The target is an SRP54-type GTP-binding domain-containing protein from Clostridia.

Target sequence: MDTCVYSFTGHYGSGKTEAAVNFAMKLKRQGRNTALIDLDIVNPFFRSADARELLETLGIRTEIPLYANTNVDVPALTGVMGALIRDEAYDVVLDVGGDDLGAKALGRYREDILSRKKHLQFFVMNPNRPFTKDLPSASRIYDEIEAASGMRCDALVGNTNLLEDTTPEIVLAGLPLLNQLAGQKHVSIAYHAVTEAAADALLKEHGELFREENIIRINRTVKRLF

Starting minibinder sequence: GRKMTFDELKELFRRYFREEAKKIKKKNLSALQIERAYRKALVKIAEDPEFKKAVKEHEGNKDEFEREVYRQMDKALYEFLKYLRR

Modelled complex:
Amino acid sequence: MDTCVYSFTGHYGSGKTEAAVNFAMKLKRQGRNTALIDLDIVNPFFRSADARELLETLGIRTEIPLYANTNVDVPALTGVMGALIRDEAYDVVLDVGGDDLGAKALGRYREDILSRKKHLQFFVMNPNRPFTKDLPSASRIYDEIEAASGMRCDALVGNTNLLEDTTPEIVLAGLPLLNQLAGQKHVSIAYHAVTEAAADALLKEHGELFREENIIRINRTVKRLF
Amino acid sequence: GRKMTFDELKELFRRYFREEAKKIKKKNLSALQIERAYRKALVKIAEDPEFKKAVKEHEGNKDEFEREVYRQMDKALYEFLKYLRR
Repeated sequence: MDTCVYSFTGHYGSGKTEAAVNFAMKLKRQGRNTALIDLDIVNPFFRSADARELLETLGIRTEIPLYANTNVDVPALTGVMGALIRDEAYDVVLDVGGDDLGAKALGRYREDILSRKKHLQFFVMNPNRPFTKDLPSASRIYDEIEAASGMRCDALVGNTNLLEDTTPEIVLAGLPLLNQLAGQKHVSIAYHAVTEAAADALLKEHGELFREENIIRINRTVKRLF
Repeated sequence: GRKMTFDELKELFRRYFREEAKKIKKKNLSALQIERAYRKALVKIAEDPEFKKAVKEHEGNKDEFEREVYRQMDKALYEFLKYLRR
């Protein structure tokens, strides 16, 4: 089975980092040789030490950009990341920053990504967040990410949540907007990022809409102050 | 010491977002550039001594405090976007 580069894009607060981390764990549990690259230049509330330690304990190679100074407008890039992106021995998961700098940083690796036999760019959205609460707003961010990265988004990842208050009903309520965007952009919803309990309920009660291979199970063992 | 109330947390967020919004008002920014301005305000809040103190003061109710921070972020973002579009 060919390895792939998976780019997790989306707005800030979409849950893309949590989706990317849990997707990397899903790949590792499937026996894949897995790497995670953090392309987010600033994350004031993400506690990368907790996520990195867990991922490396699980055998997932993790690369985080080095900040050489305090200039938050320019992401720190290393040749190690470009080489890892090109390395066909790995499934590579890219956690892309949720602003214009993040999308541009992804674009700097465009040639490395496009050199892979398989590459997929995901647009992660939470329909409950202000930037993606309606179709025009979600579509605008989707288009801006494509323009800034120089690459098309291939599919959506739905992350309809209210944190620990996420229920199957909340996930289902988010589907109309996700389906509208998917239809407008001519893509599919590749994954739903949901809690373990919501995943079990959705699979049992809505198997016509949800299958295990299209679910990213969110594990709360990676703490965030947000 | 007295814990920062959730109303005080709200005012902290509103202050920083209003300051950042004033800097970029009337600029023709993309949605992703507005997201970066939003993130700049969040970085400043994260570095604020009163916010850092509030985080420490709420270690005993960490989950409740985190939910309130998320709620204030959402409210501030809505007002931020509304202010920029006026």

All structures and binding effects described here are computed rather than measured, and the predictions could be mistaken.

Round 1 combines F13L, K27E, E35D and F51L, and predicted binding is much weaker. The variant has no reliable pose. In the starting design, binder Glu35 on helix 2 lies against target His11, Tyr12, Asp99 and Phe131 and hydrogen-bonds to the Tyr12 backbone. Aspartate keeps the charge with less reach, which may break that bond. Binder Phe51 also gives up the ring it rests on target Phe45, while positions 13 and 27 have no lasting contacts to lose.

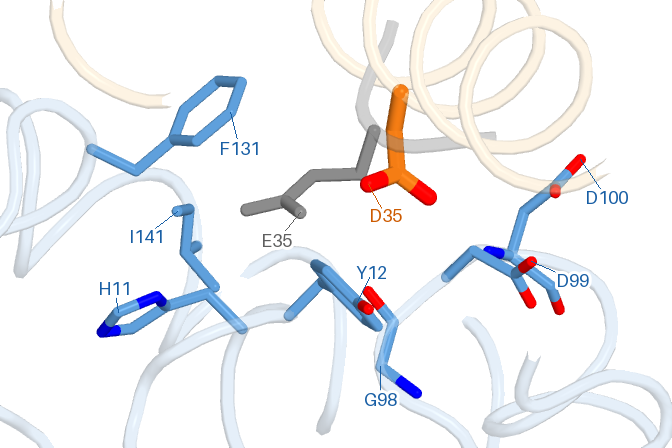
E35D laid onto the starting pose near target His11, Tyr12 and Asp99, with the old side chain gray, the new one orange and target residues blue. Throughout, dashed lines are the polar contacts of just the one model drawn; the text follows the consensus of the predictions, so the two can differ.

Round 2 tries S30A, E35Q, R39T and E66G, a set strongly disfavored by the calculation. No dependable complex emerges. Threonine cannot reproduce the salt bridges from binder Arg39 to target Asp40 and Asp99. Glycine removes the side chain that binder Glu66 lays on target Phe226 and may loosen helix 4. With several changes at once, the cause stays uncertain.

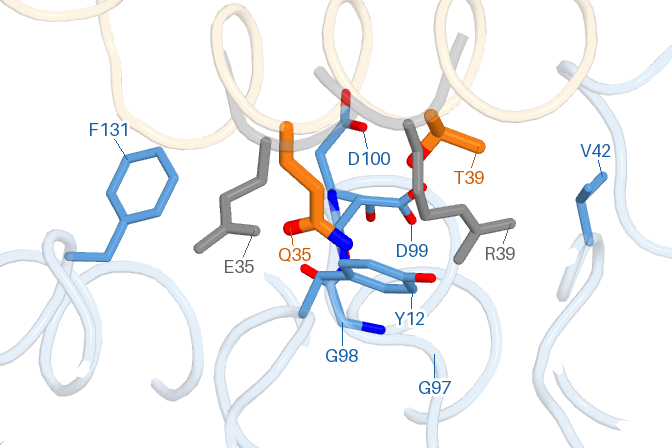
E35Q and R39T laid onto the starting pose near target Tyr12, Val42 and Asp99.

Round 3 makes L32S alone, which is predicted to destabilize the complex greatly. Binder Leu32, on helix 2, nestles among target Asp99, Asp100, Glu144 and Ile145, and its backbone hydrogen-bonds to Asp100 and Glu144. Serine has the same backbone, yet the model cannot place the variant with confidence. The leucine's nonpolar bulk therefore seems to anchor this end of the helix.

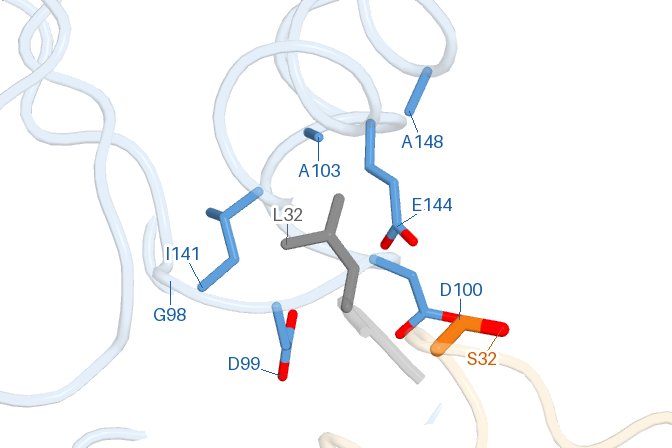
L32S laid onto the starting pose near target Asp99, Asp100 and Glu144.

With Q33A in round 4, the design is predicted to bind more weakly. Binder Gln33 rests against target Asp100, which a methyl group may be too short to reach. The pose becomes uncertain, suggesting that even this modest contact helps seat helix 2.

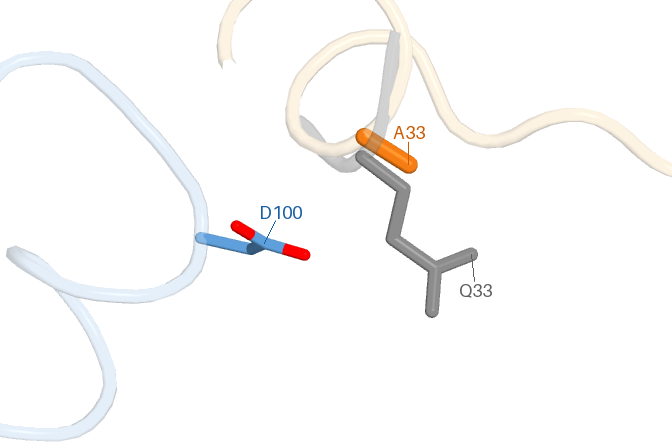
Q33A beside target Asp100.

Round 5 introduces I34M, R36F, M73L and D74W, and the predicted effect is strongly negative. No pose is well supported. Binder Arg36 forms salt bridges with target Asp73 and Asp100, and binder Asp74 forms one with target Arg129. Uncharged aromatic rings can replace none of these, a plausible cause of the loss. The other mutations reshape nonpolar contacts with target Phe131 and Phe45.

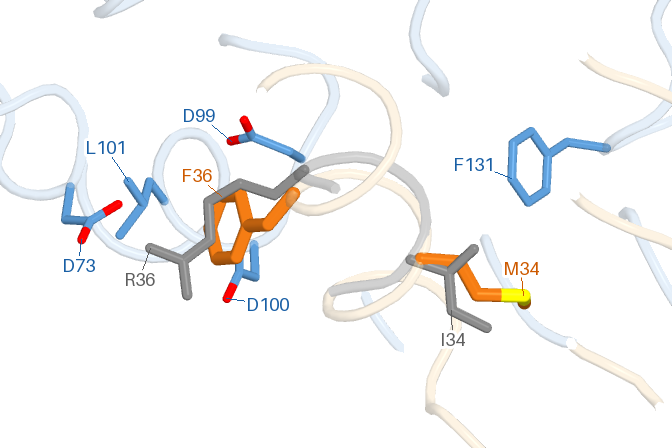
R36F and I34M laid onto the starting pose near target Asp73, Asp100 and Phe131.

In round 6, A21E, K27M, L32H and M73F give much weaker predicted binding. The binder's placement is unresolved. Its Ala21 and Lys27 make no persistent target contact, so suspicion falls on Leu32 and on Met73, which touches target Phe45. Histidine is flatter and more polar than leucine, and a poor fit at position 32 would agree with the serine result.

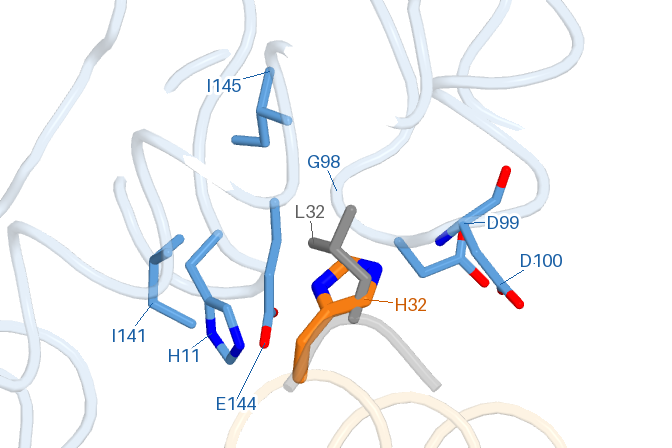
L32H among target Asp99, Asp100, Glu144 and Ile145.

Round 7 brings E35K, K40R, A46R and E66L, and the variant is predicted to bind far more weakly. It lacks a trustworthy pose. Lysine puts a long, positive chain in the closely surrounded site of binder Glu35, and arginine may crowd target Phe45 where binder Ala46 sits. K40R preserves the charge that pairs with target Asp73, making it a less likely cause.

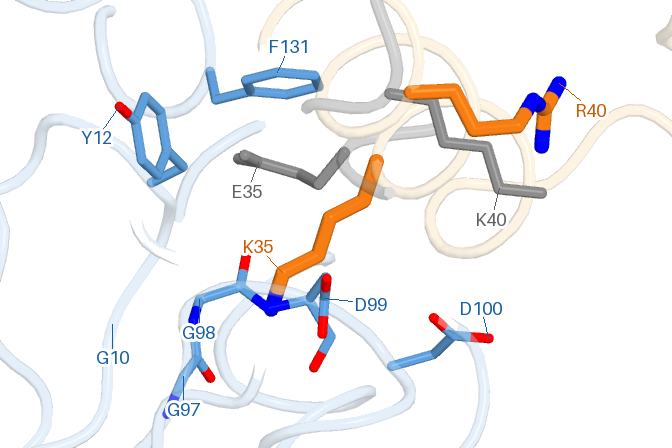
E35K and K40R laid onto the starting pose, with target Tyr12, Asp99 and Asp100.

Round 8 tests E35L, L42M, A46M and M73A, and predicted binding is essentially unchanged. The binder, however, adopts a different pose. Its Leu35 touches target Leu162 instead of the Tyr12 region, and its positions 42, 46 and 73 move from target Phe45 to Pro130. A similar outcome can thus conceal a different interface. The starting design remains the incumbent.

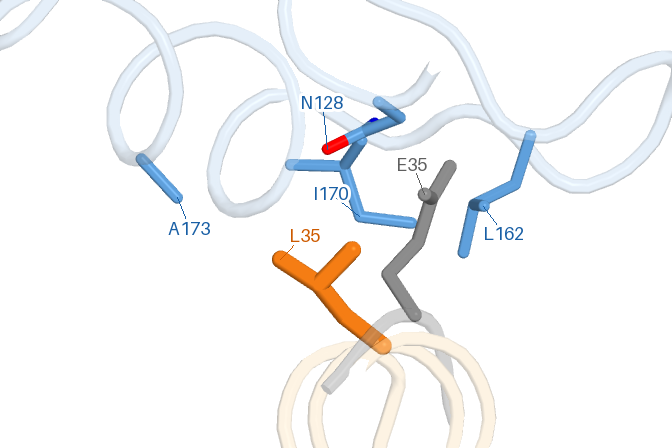
E35L near target Asn128 and Leu162, with the old binder laid onto the new pose.

The mutations of round 9, L32A, L42V, R67G and Y70I, are heavily disfavored by the calculation. No convincing pose is found. Alanine trims away most of binder Leu32, and valine shortens binder Leu42, which lies against target Tyr12 and Phe45. Binder Arg67 and Tyr70 have little target contact, although glycine and a beta-branched isoleucine could weaken helix 4.

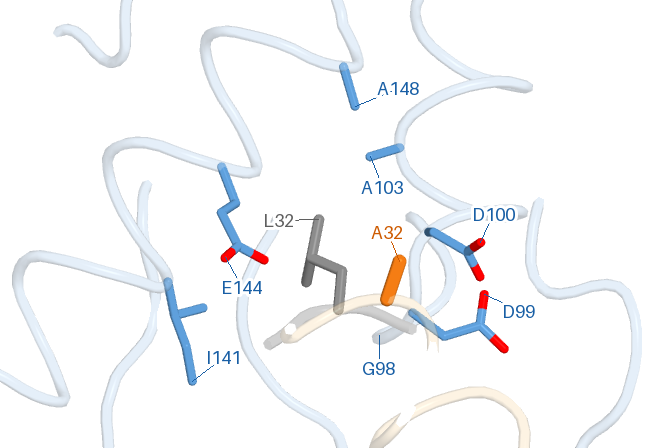
L32A laid onto the starting pose near target Asp99, Asp100 and Glu144.

Round 10 makes E35S alone, and the design is predicted to bind much more tightly. Binder Ser35 keeps the hydrogen bond to the backbone of target Tyr12 and adds one to that of Gly98. A small hydroxyl side chain apparently suits this confined site, and it also removes a negative charge beside target Asp99. Nearby, binder Tyr38 gains a hydrogen bond to target Arg129 and contact with Phe131. Binder Arg39 loses its salt bridge to target Asp40, and binder Phe51 leaves target Phe45. This variant becomes the incumbent.

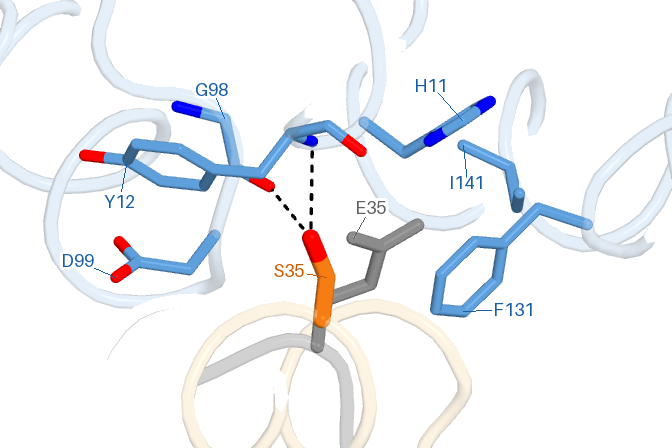
E35S among target His11, Tyr12, Gly98, Asp99 and Phe131.

Round 11 adds L32A, Q33R, I34Y and L42I to that design, and predicted binding is far weaker. The pose is no longer reliable. Binder Leu32 again loses its bulk, while larger side chains replace binder Gln33 against target Asp100 and binder Ile34 against target Phe131. Ser35 is evidently not enough to offset these combined changes.

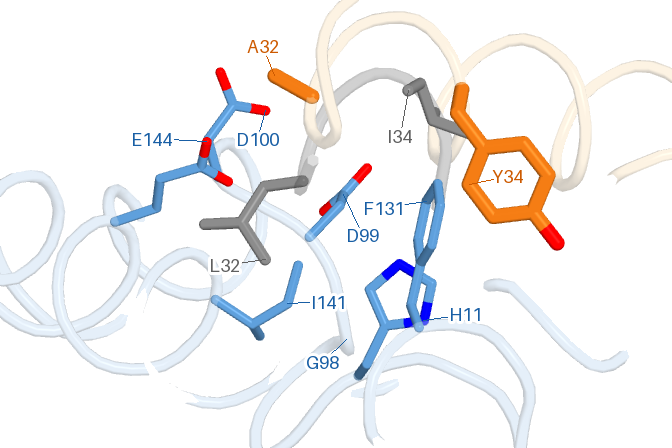
L32A and I34Y near target Asp100, Phe131 and Glu144.

Round 12 combines A31M, R39Q, Y70M and Y78S, which together are predicted to stabilize the complex. Binder Met31 keeps alanine's contact with target Arg140 and its backbone hydrogen bond to Glu144, and its longer, nonpolar side chain also reaches Ile141. Binder Gln39 gives up the salt bridge to target Asp99 and lies against Tyr12 and Asn43. On helix 4, Met70 only grazes the target, and Ser78 retains target Pro130 but not Lys133. Binder Leu32 loses its backbone bond to target Asp100. The added packing may outweigh these losses, but no mutation can be credited individually. All four pass into the new incumbent.

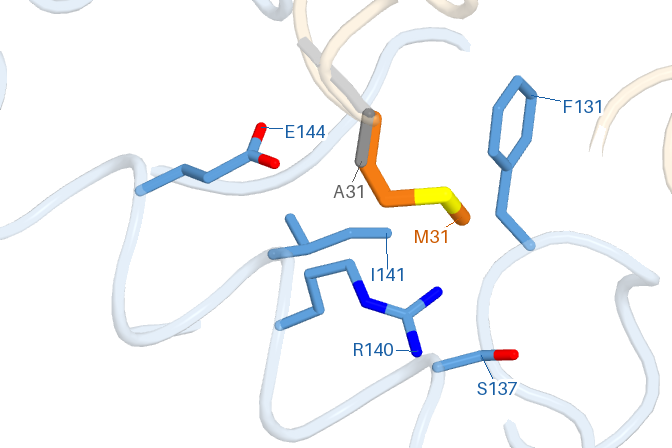
A31M beside target Arg140, Ile141 and Glu144.

For S35E, Q39R, R67L and M70Y in round 13, the predicted effect is strongly negative. Three of these restore starting residues. Binder Arg39 regains salt bridges to target Asp40 and Asp99, but binder Glu35 lacks serine's bond to target Gly98. On helix 4, Leu67 cannot keep arginine's salt bridge to target Asp165, and binder Glu66 loses its own to target Arg220. Undoing E35S probably contributes, given its effect alone, and the recovered salt bridges do not compensate.

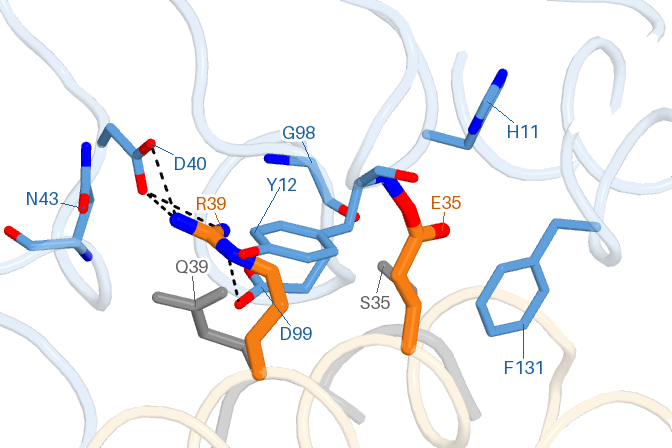
S35E and Q39R near target Tyr12, Asp40, Gly98 and Asp99.

Round 14 makes L77Y on helix 4, and the variant is predicted to bind more weakly. Tyrosine touches target Pro130 and Phe131 just as leucine does, but its neighbors change. Binder Tyr38 loses its hydrogen bond to target Arg129, and binder Asp74 and Leu81 lose packing against target Arg129 and Pro130, respectively. Despite gains elsewhere, the larger ring seems to disturb the fit around this target loop.

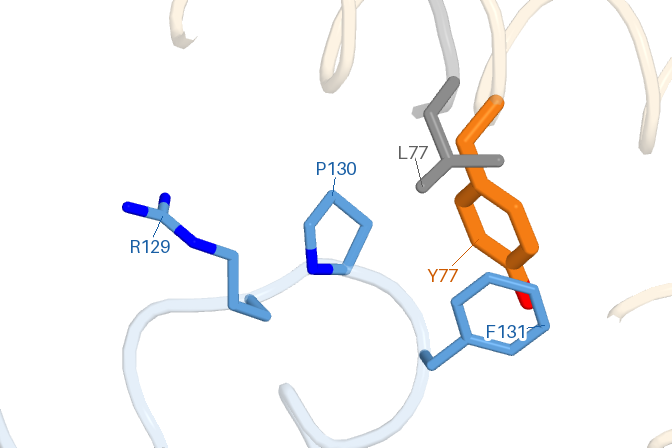
L77Y beside target Arg129, Pro130 and Phe131.

Round 15 tries L42Y, A46M, F51D and R67L, and predicted binding is much weaker. The pose shifts. Binder Tyr42 reaches target Tyr12, while Met46 finds no stable partner. Binder Asp51 loses phenylalanine's contact with target Phe226, and Leu67 loses the salt bridge to target Asp165. Binder Val69 and Glu66 also part from target Phe226 and Arg220, suggesting a looser hold on the target's C-terminal tail.

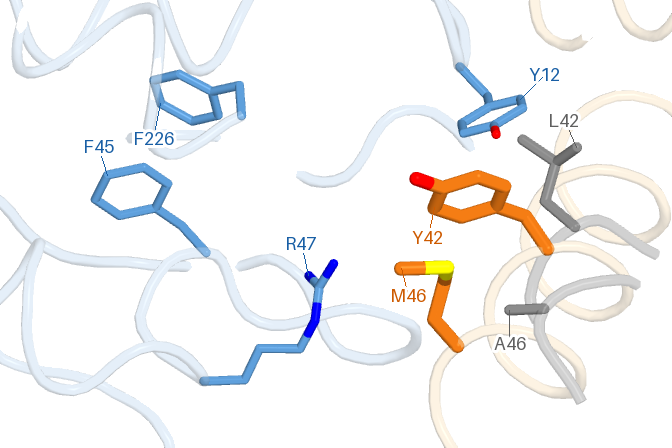
L42Y and A46M with target Tyr12, Phe45 and Phe226.

In round 16, M31V, S35A, E66L and M73Y are predicted to destabilize the complex considerably. The model settles on no credible pose. Valine has less reach than binder Met31 toward target Ile141, and leucine cannot replace the salt bridge from binder Glu66 to target Arg220. Alanine is small but lacks the hydroxyl of binder Ser35, so smallness alone may not suffice there, though the accompanying mutations leave this unproven.

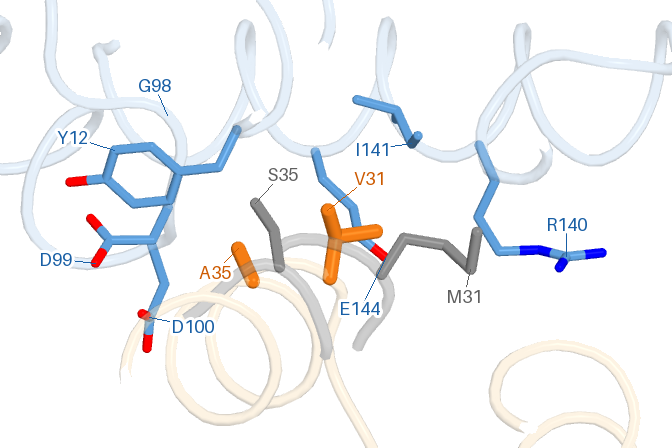
M31V and S35A laid onto the incumbent's pose near target Tyr12, Gly98 and Ile141.

The best design overall comes from round 12. It carries A31M, E35S, R39Q, Y70M and Y78S and is predicted to bind much more tightly than the start, with a confidently modelled interface.

Final sequence: GRKMTFDELKELFRRYFREEAKKIKKKNLSMLQISRAYQKALVKIAEDPEFKKAVKEHEGNKDEFEREVMRQMDKALSEFLKYLRR

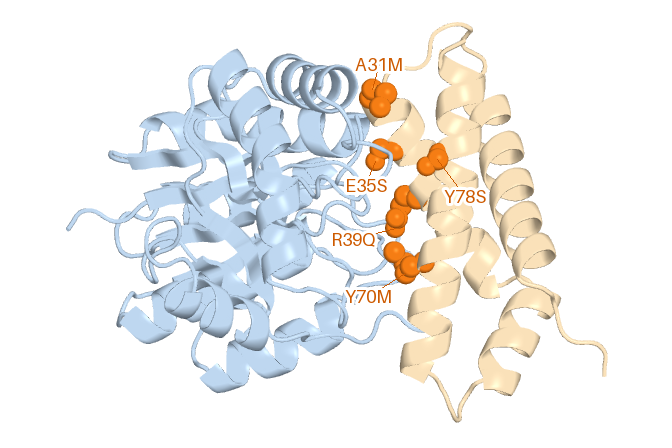
The final complex, with the target pale blue, the binder pale orange and side chains that differ from the start as orange spheres.

The predictions favor a binder whose helix 2 fits closely against the target loops bearing Tyr12 and Gly98 to Asp100. Single mutations give the clearest preferences: serine at binder position 35 to hydrogen-bond with the target backbone, leucine at 32 to pack between target Asp100 and Ile145, glutamine over alanine at 33, and leucine over tyrosine at 77 against target Pro130 and Phe131. Methionine at binder position 31 and glutamine at 39 are favored only as part of a group.

With less direct evidence, the models also support keeping nonpolar or aromatic side chains at binder Ile34, Tyr38 and Leu81 around target Phe131, and at binder Phe51 and Val69 against target Phe226. Complementary charges complete the interface, with binder Arg36, Glu66, Arg67 and Asp74 pairing with target Asp100, Arg220, Asp165 and Arg129, respectively. The calculations argue against shrinking Leu32 or making it polar, returning glutamate to position 35, enlarging Leu77 to tyrosine, and mutation sets that trade these charge pairs for hydrophobic bulk.